Mutating a minibinder against a phasin family protein

The target is a phasin family protein from a Gammaproteobacteria bacterium.

Target sequence: MNTMERQAALGREWFELNTGTLRRLAELQTEGVQKVFETNRTFAEKLPEVKDITSFMELQREYGEAMWNGFTEGMKANGEVLKEAVESAGELLRGAFATEEPKAPETTKKSAKPAAAKAAA

Starting binder sequence: SKVQEKLIKIYEEFEKKLKKIDESDPNAKDDIKKVKKEFFKSLKKLKKENDDDPFAAQFIKMLIEQYEFLFKYFLENN

A model of the two together, with the target as the first chain:
């Protein structure tokens, strides 16, 4: 596999990582919206039971707590996806660097490397 | 978090004011509306303080919208 093919493969892996990460984040947003709708449905079913200030206040408190818990769970899930993306990006960079070292003689290094590789070839 | 601490304080103040309202009082509905106005004013202020954090600002906006629905339902049916 030549240098252009390796760079193309690395570019595809980078593209797949970014698109996969964006897709997962979009899925988490959909799941979050679904949780909000489910919370709203559950609390709408309790609304006819609210007949006084005390029960209204308690329902609002329960609603706020349910919404906050869903929000923090969503933030945690998004953070985990982003953390995994950063770790995967780091693996791609380390792989590209390790592969490039044996084959990427630069101006001064490349002159020395072609002489050694020429002898080996 | 700082947003959570402020939300709790806003809700505790709301609860204290609602608990003082005697529902048999002819002025109870007007008093509930006054507490409602103060509650939403505090939430809108908190949202404005967090407009530089799009996640927090969107969460507070959504919370305001849902609480407006709950208040509307309660006042229309009681």

All structures and outcomes described here are computed predictions, and none has been measured in an experiment.

The first variant carries the binder mutations E23A, A56G and F59L, and it scores below the starting design, which remains the baseline. In that design, binder Glu23 hydrogen bonds to the backbone of target Ile53, Ala56 grazes target Phe71, and Phe59 rests against target Met67, Trp68 and Phe71. All three side chains shrink, and glycine may also loosen the binder's third helix. The variant cannot be placed reliably on the target, however, and no single mutation can be blamed.

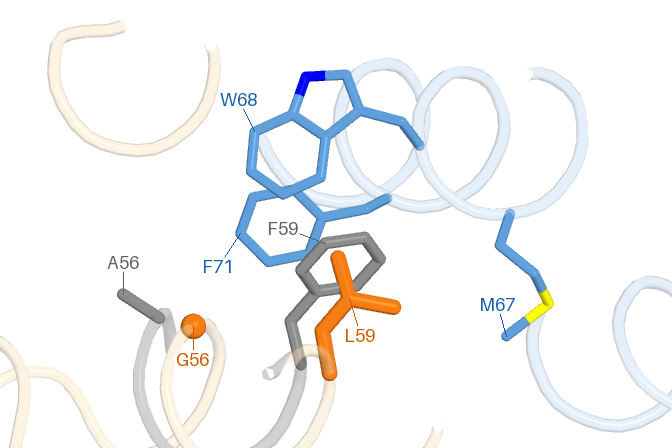
F59L and A56G are shown near target Met67, Trp68 and Phe71, with old side chains in gray, new ones in orange and target residues in blue. Each close-up shows one of several predicted models, with close polar atoms joined by dashes; the text counts only contacts that most of the models share.

L70G, in the third helix, scores far above the baseline and is carried forward. Binder Leu70 lay against target Leu47 and Tyr63, whereas glycine only brushes target Phe43, Leu47 and Phe56. Its neighbors gain contacts: binder Tyr73 reaches target Pro48, and binder Gln66 trades a hydrogen bond to target Asn40 for packing against Asn40 and Phe43. Glycine usually destabilizes a helix, but the leucine may have been crowding this patch, so that removing it lets the surrounding residues settle in.

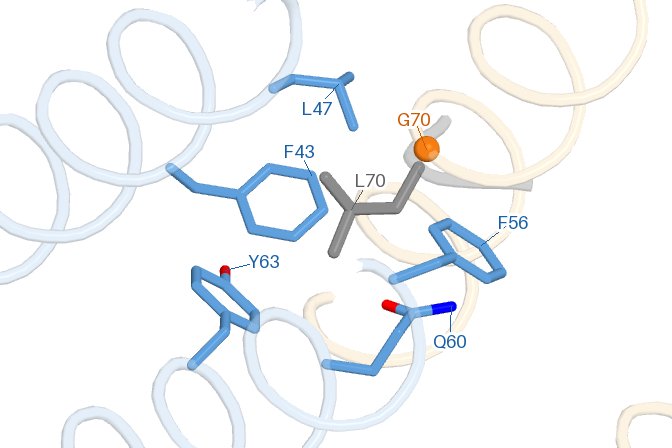
L70G is shown with target Phe43, Leu47, Phe56, Gln60 and Tyr63.

With F55L and Y67W, both in the third helix, the design scores about level with the baseline, and neither is kept. Binder Leu55 still meets target Phe71 but gives up Met75. Binder Trp67 covers target Gln60 and Tyr63 as the tyrosine did and keeps the hydrogen bond to the Gln60 backbone, while exchanging the one to Gly64 for another to Gln60. Some packing disappears elsewhere, so gains and losses may cancel.

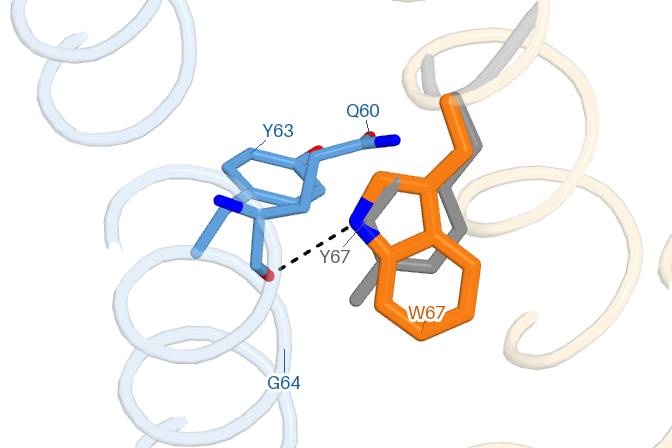
Y67W appears beside target Gln60, Tyr63 and Gly64.

Pairing L18Y with Y67F gives a variant that scores below the baseline. In the first helix, binder Tyr18 touches target Ile53 just as leucine did. Binder Phe67, lacking a hydroxyl, loses the hydrogen bonds to the backbone of target Gln60 and Gly64, and it leaves target Tyr63 for Phe56 and Met57 as the binder shifts position. Those bonds may help hold the binder in register, although the effects of the two mutations cannot be separated.

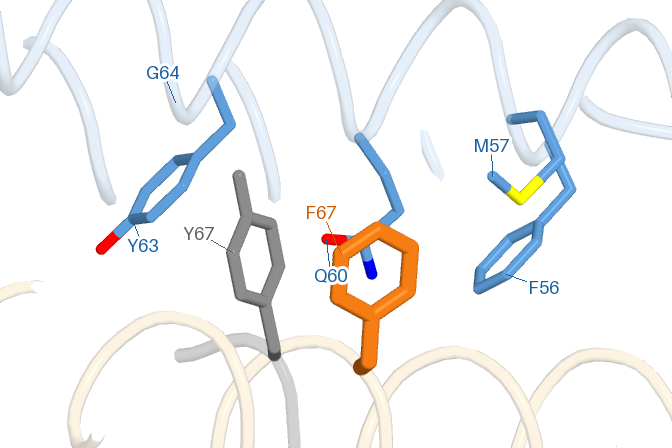
Y67F is drawn among target Phe56, Met57, Gln60, Tyr63 and Gly64.

E15D, in the first helix, scores far below the baseline. Binder Glu15 lies against target Met57 and forms a salt bridge with target Arg61. Aspartate keeps the Met57 contact but loses the bridge, and packing against target Asn40, Ile53 and Gln60 thins elsewhere. Since the charge is unchanged, the likely cause is reach: a side chain shorter by one methylene group no longer pairs with the arginine.

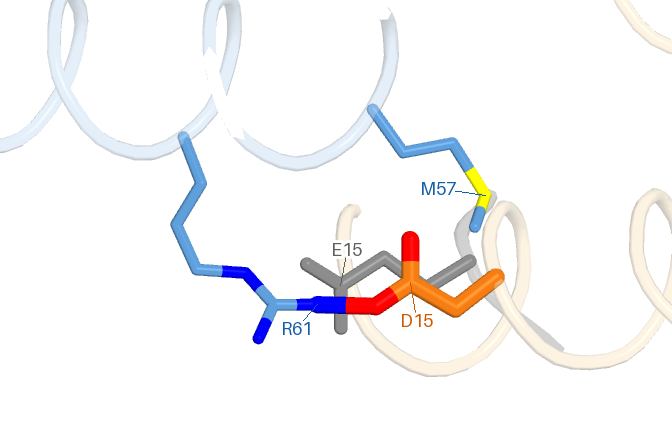
E15D is shown next to target Met57 and Arg61.

The third-helix mutations F55D, F71Y and F74Y together score far below the baseline. The original rings have largely hydrophobic partners: binder Phe55 meets target Phe71 and Met75, binder Phe71 meets target Phe56, and binder Phe74 sits among target Val50, Asp52, Ile53 and Phe56. Burying a charge or hydroxyl group there would plausibly be costly. With no dependable model of the complex, it is unclear which change matters most.

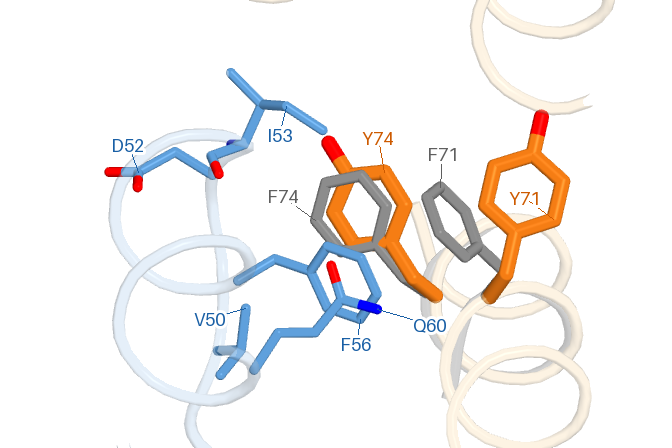
Binder mutations F74Y and F71Y appear with target Val50, Asp52, Ile53, Phe56 and Gln60.

A variant with P54I and G70V also scores far below the baseline. Binder Pro54, in the third helix, has no consistent target contact, while Gly70 lies close to target Phe43, Leu47 and Phe56. The new arrangement is too uncertain to interpret. Valine could restore the crowding suspected with leucine, but replacing the proline could also alter the binder's own structure.

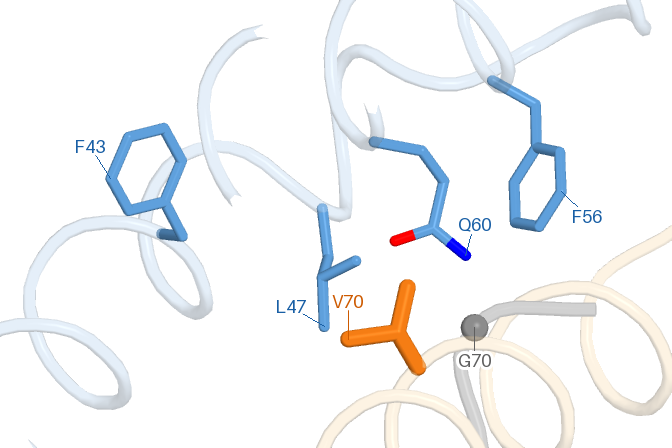
G70V is shown facing target Phe43, Leu47, Phe56 and Gln60.

Combining F59I, G70L and Y73R puts the score far below the baseline. The binder loses one aromatic ring against target Met67, Trp68 and Phe71, exchanges another against target Leu47 and Pro48 for a charged side chain, and regains leucine at position 70. No trustworthy placement emerges. The outcome fits a preference for minimal bulk at binder position 70, though either other mutation could contribute.

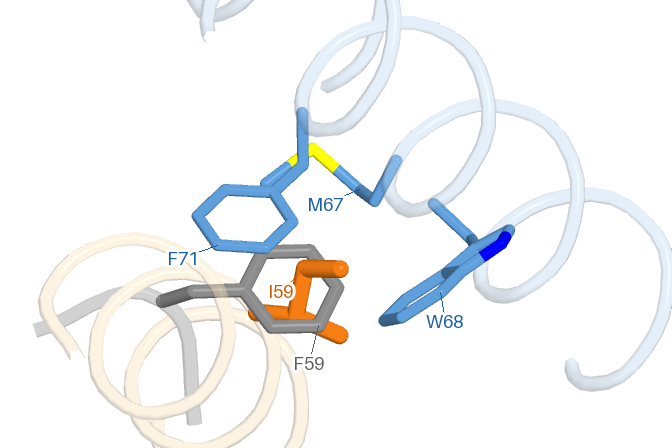
F59I is drawn near target Met67, Trp68 and Phe71, with the variant superimposed on the baseline's pose.

On its own, E23F scores far below the baseline. Binder Glu23, in the loop after the first helix, sits near the like charge of target Asp52, which might look like a flaw. Yet it also packs against target Asp52 and Ile53 and hydrogen bonds to the Ile53 backbone. Phenylalanine retains only the Ile53 packing. The hydrogen bond and fit appear to be worth more than relief from repulsion, and new contacts with target Trp68 and Met57 do not compensate.

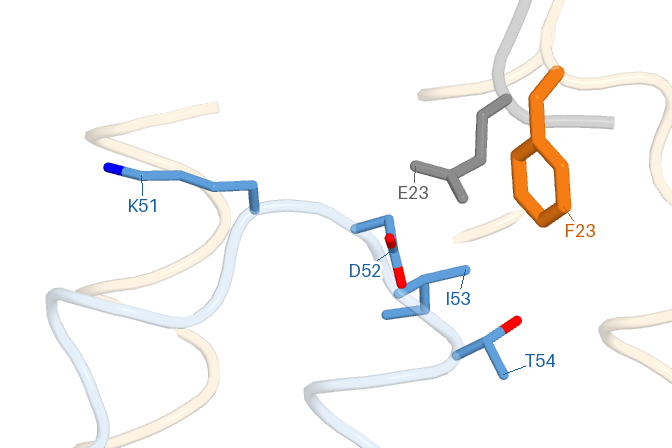
E23F appears alongside target Lys51, Asp52, Ile53 and Thr54.

Q4I, L7M and N78Y leave the score essentially unchanged, so the baseline stands. In the first helix, binder Ile4 keeps the contact with target Trp68 and adds target Phe71, while Met7 only skims the Trp68 ring that leucine rested on. At the binder's C-terminus, Tyr78 gives up the asparagine's contact with target Lys51 and lightly touches Ile53. These positions may be tolerant, or the changes may offset one another.

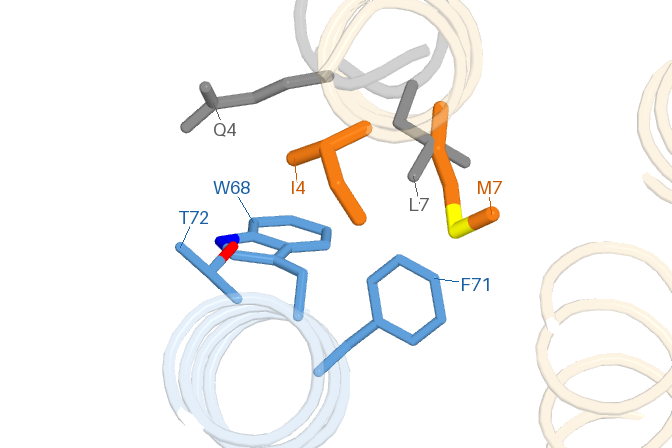
Q4I and L7M are shown with target Trp68, Phe71 and Thr72.

The E15L variant scores far below the baseline. Leucine could in principle pack against target Met57, but it cannot form the salt bridge with target Arg61, and the prediction settles on no clear complex. Read together with E15D, this suggests that binder position 15 needs both the negative charge and the length of glutamate.

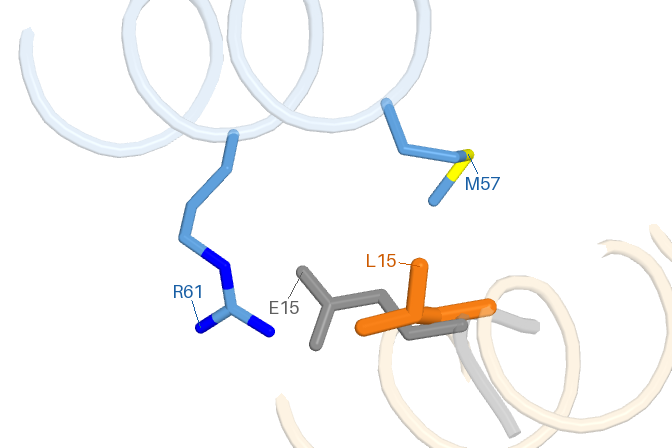
E15L is drawn beside target Met57 and Arg61.

Y11M, in the first helix, scores on a par with the baseline and is not adopted. Binder Tyr11 hydrogen bonds to the backbone of target Met57 and Arg61 and leans on Gln60 and Arg61. Methionine keeps only the Gln60 contact, while binder Asn78 gains a hydrogen bond to the backbone of target Val50. The tyrosine's bonds therefore seem dispensable, a reminder that a modelled contact need not be an important one.

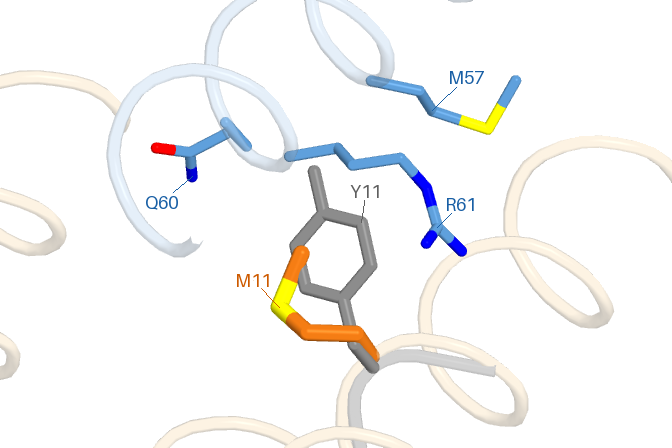
Y11M appears with target Met57, Gln60 and Arg61.

Together, V3L and F59L score above the baseline, and both are carried forward with L70G. Binder Leu3, in the first helix, meets target Trp68 as valine did, and binder Leu59 keeps target Met67, Trp68 and Phe71 as partners. These unchanged contacts do not explain the gain, though the leucines may fit the hydrophobic patch more comfortably. F59L was also part of the first variant, which shows that a mutation from a lower-scoring combination can belong to a higher-scoring one.

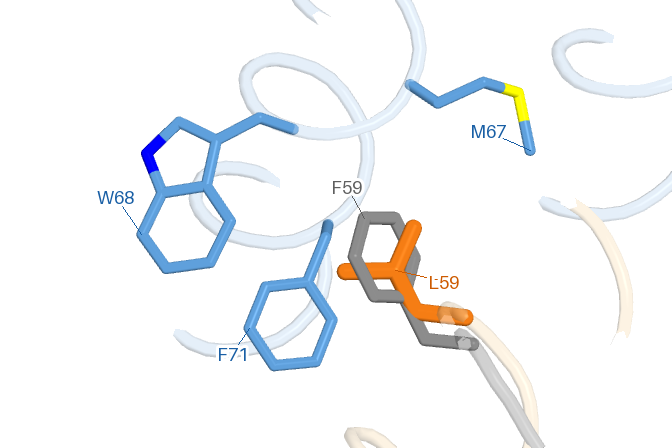
F59L is shown against target Met67, Trp68 and Phe71.

Made on this new baseline, L63N scores far below it. Binder Leu63, in the third helix, nestles against target Tyr63 and Met67. Asparagine puts a polar amide on that largely nonpolar surface and is less suited to a helix. The variant has no reliable docked structure, but the loss of hydrophobic packing is a reasonable explanation.

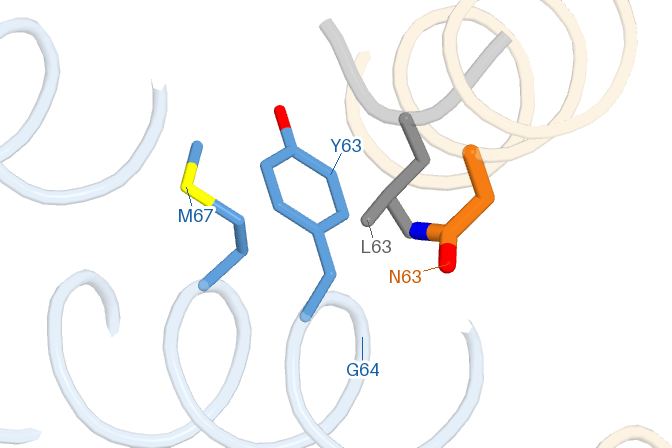
L63N is drawn near target Tyr63, Gly64 and Met67.

The variant with D51A, M62N and Y67H scores above the baseline and takes its place. Binder position 51, in a loop, makes no lasting target contact before or after. Binder Asn62 keeps target Met67 but loses Val36. Binder His67 still packs against target Gln60 and Tyr63, and its hydrogen bonds now center on Gln60, with none to Gly64. Binder Tyr11 also gains packing against target Arg61. A compact polar ring may suit the glutamine, but the gain belongs to the three mutations as a group.

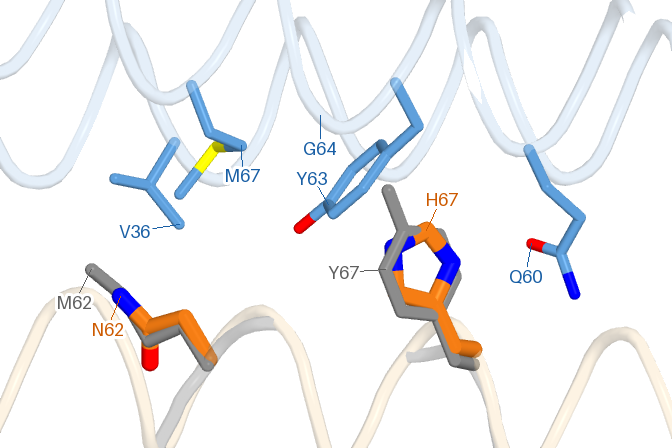
Y67H and M62N appear with target Val36, Gln60, Tyr63, Gly64 and Met67.

Adding Q4K, E23M and L63V yields a score far below the baseline. Binder Lys4 still lies on target Trp68. Binder Met23 touches target Ile53 but loses the hydrogen bond to its backbone and the Asp52 contact, and binder Val63 keeps target Met67 but not Tyr63. Binder His67 also loses a hydrogen bond to target Gln60. The losses at positions 23 and 63 echo E23F and L63N, so both are plausible contributors.

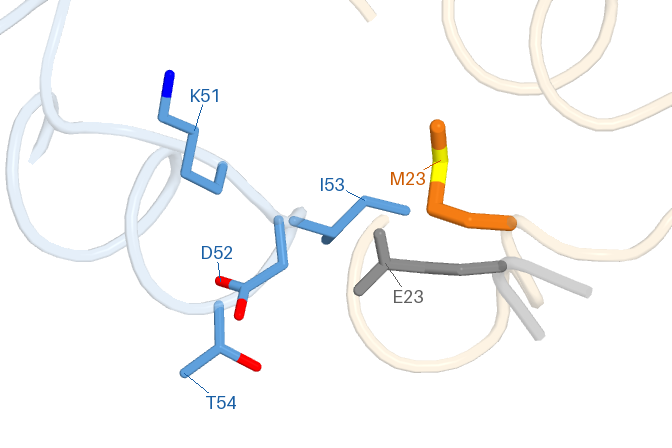
E23M is shown beside target Lys51, Asp52, Ile53 and Thr54.

The best design overall carries V3L, D51A, F59L, M62N, Y67H and L70G. It scores far above the starting design, and its interface is predicted with confidence.

Final binder sequence: SKLQEKLIKIYEEFEKKLKKIDESDPNAKDDIKKVKKEFFKSLKKLKKENADDPFAAQLIKNLIEQHEFGFKYFLENN

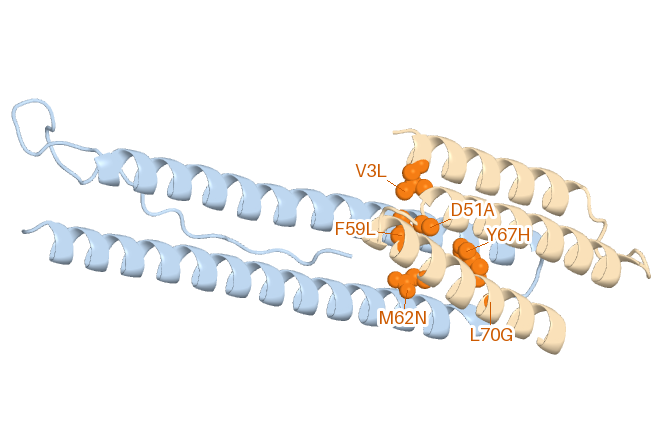
The whole final complex is shown with the target in pale blue, the binder in pale orange and the side chains that differ from the start as orange spheres.

The predictions favor a binder that lays hydrophobic side chains from its first and third helices along this target. Binder Leu3, Leu7 and Leu59 cover the patch around target Trp68 and Phe71, and binder Leu63 covers target Tyr63 and Met67. At the other end, binder Leu18, Phe71 and Phe74 gather around target Ile53 and Phe56. Glycine is favored at binder position 70, apparently leaving room for Gln66, Phe69 and Tyr73 to meet the target surface from Asn40 to Pro48.

Among polar contacts, the predictions favor glutamate at binder position 15, long enough to reach target Arg61, and at position 23, bonded to the backbone of target Ile53 despite the nearby Asp52. Binder position 67 seems to prefer a ring that can hydrogen bond to target Gln60, while position 11 tolerates methionine. The changes to avoid are shortening or neutralizing Glu15, making position 23 hydrophobic and making Leu63 polar. Bulk at position 70 is also disfavored, as is, on the weaker evidence of one combined variant, added polarity at the binder's Phe55, Phe71 and Phe74.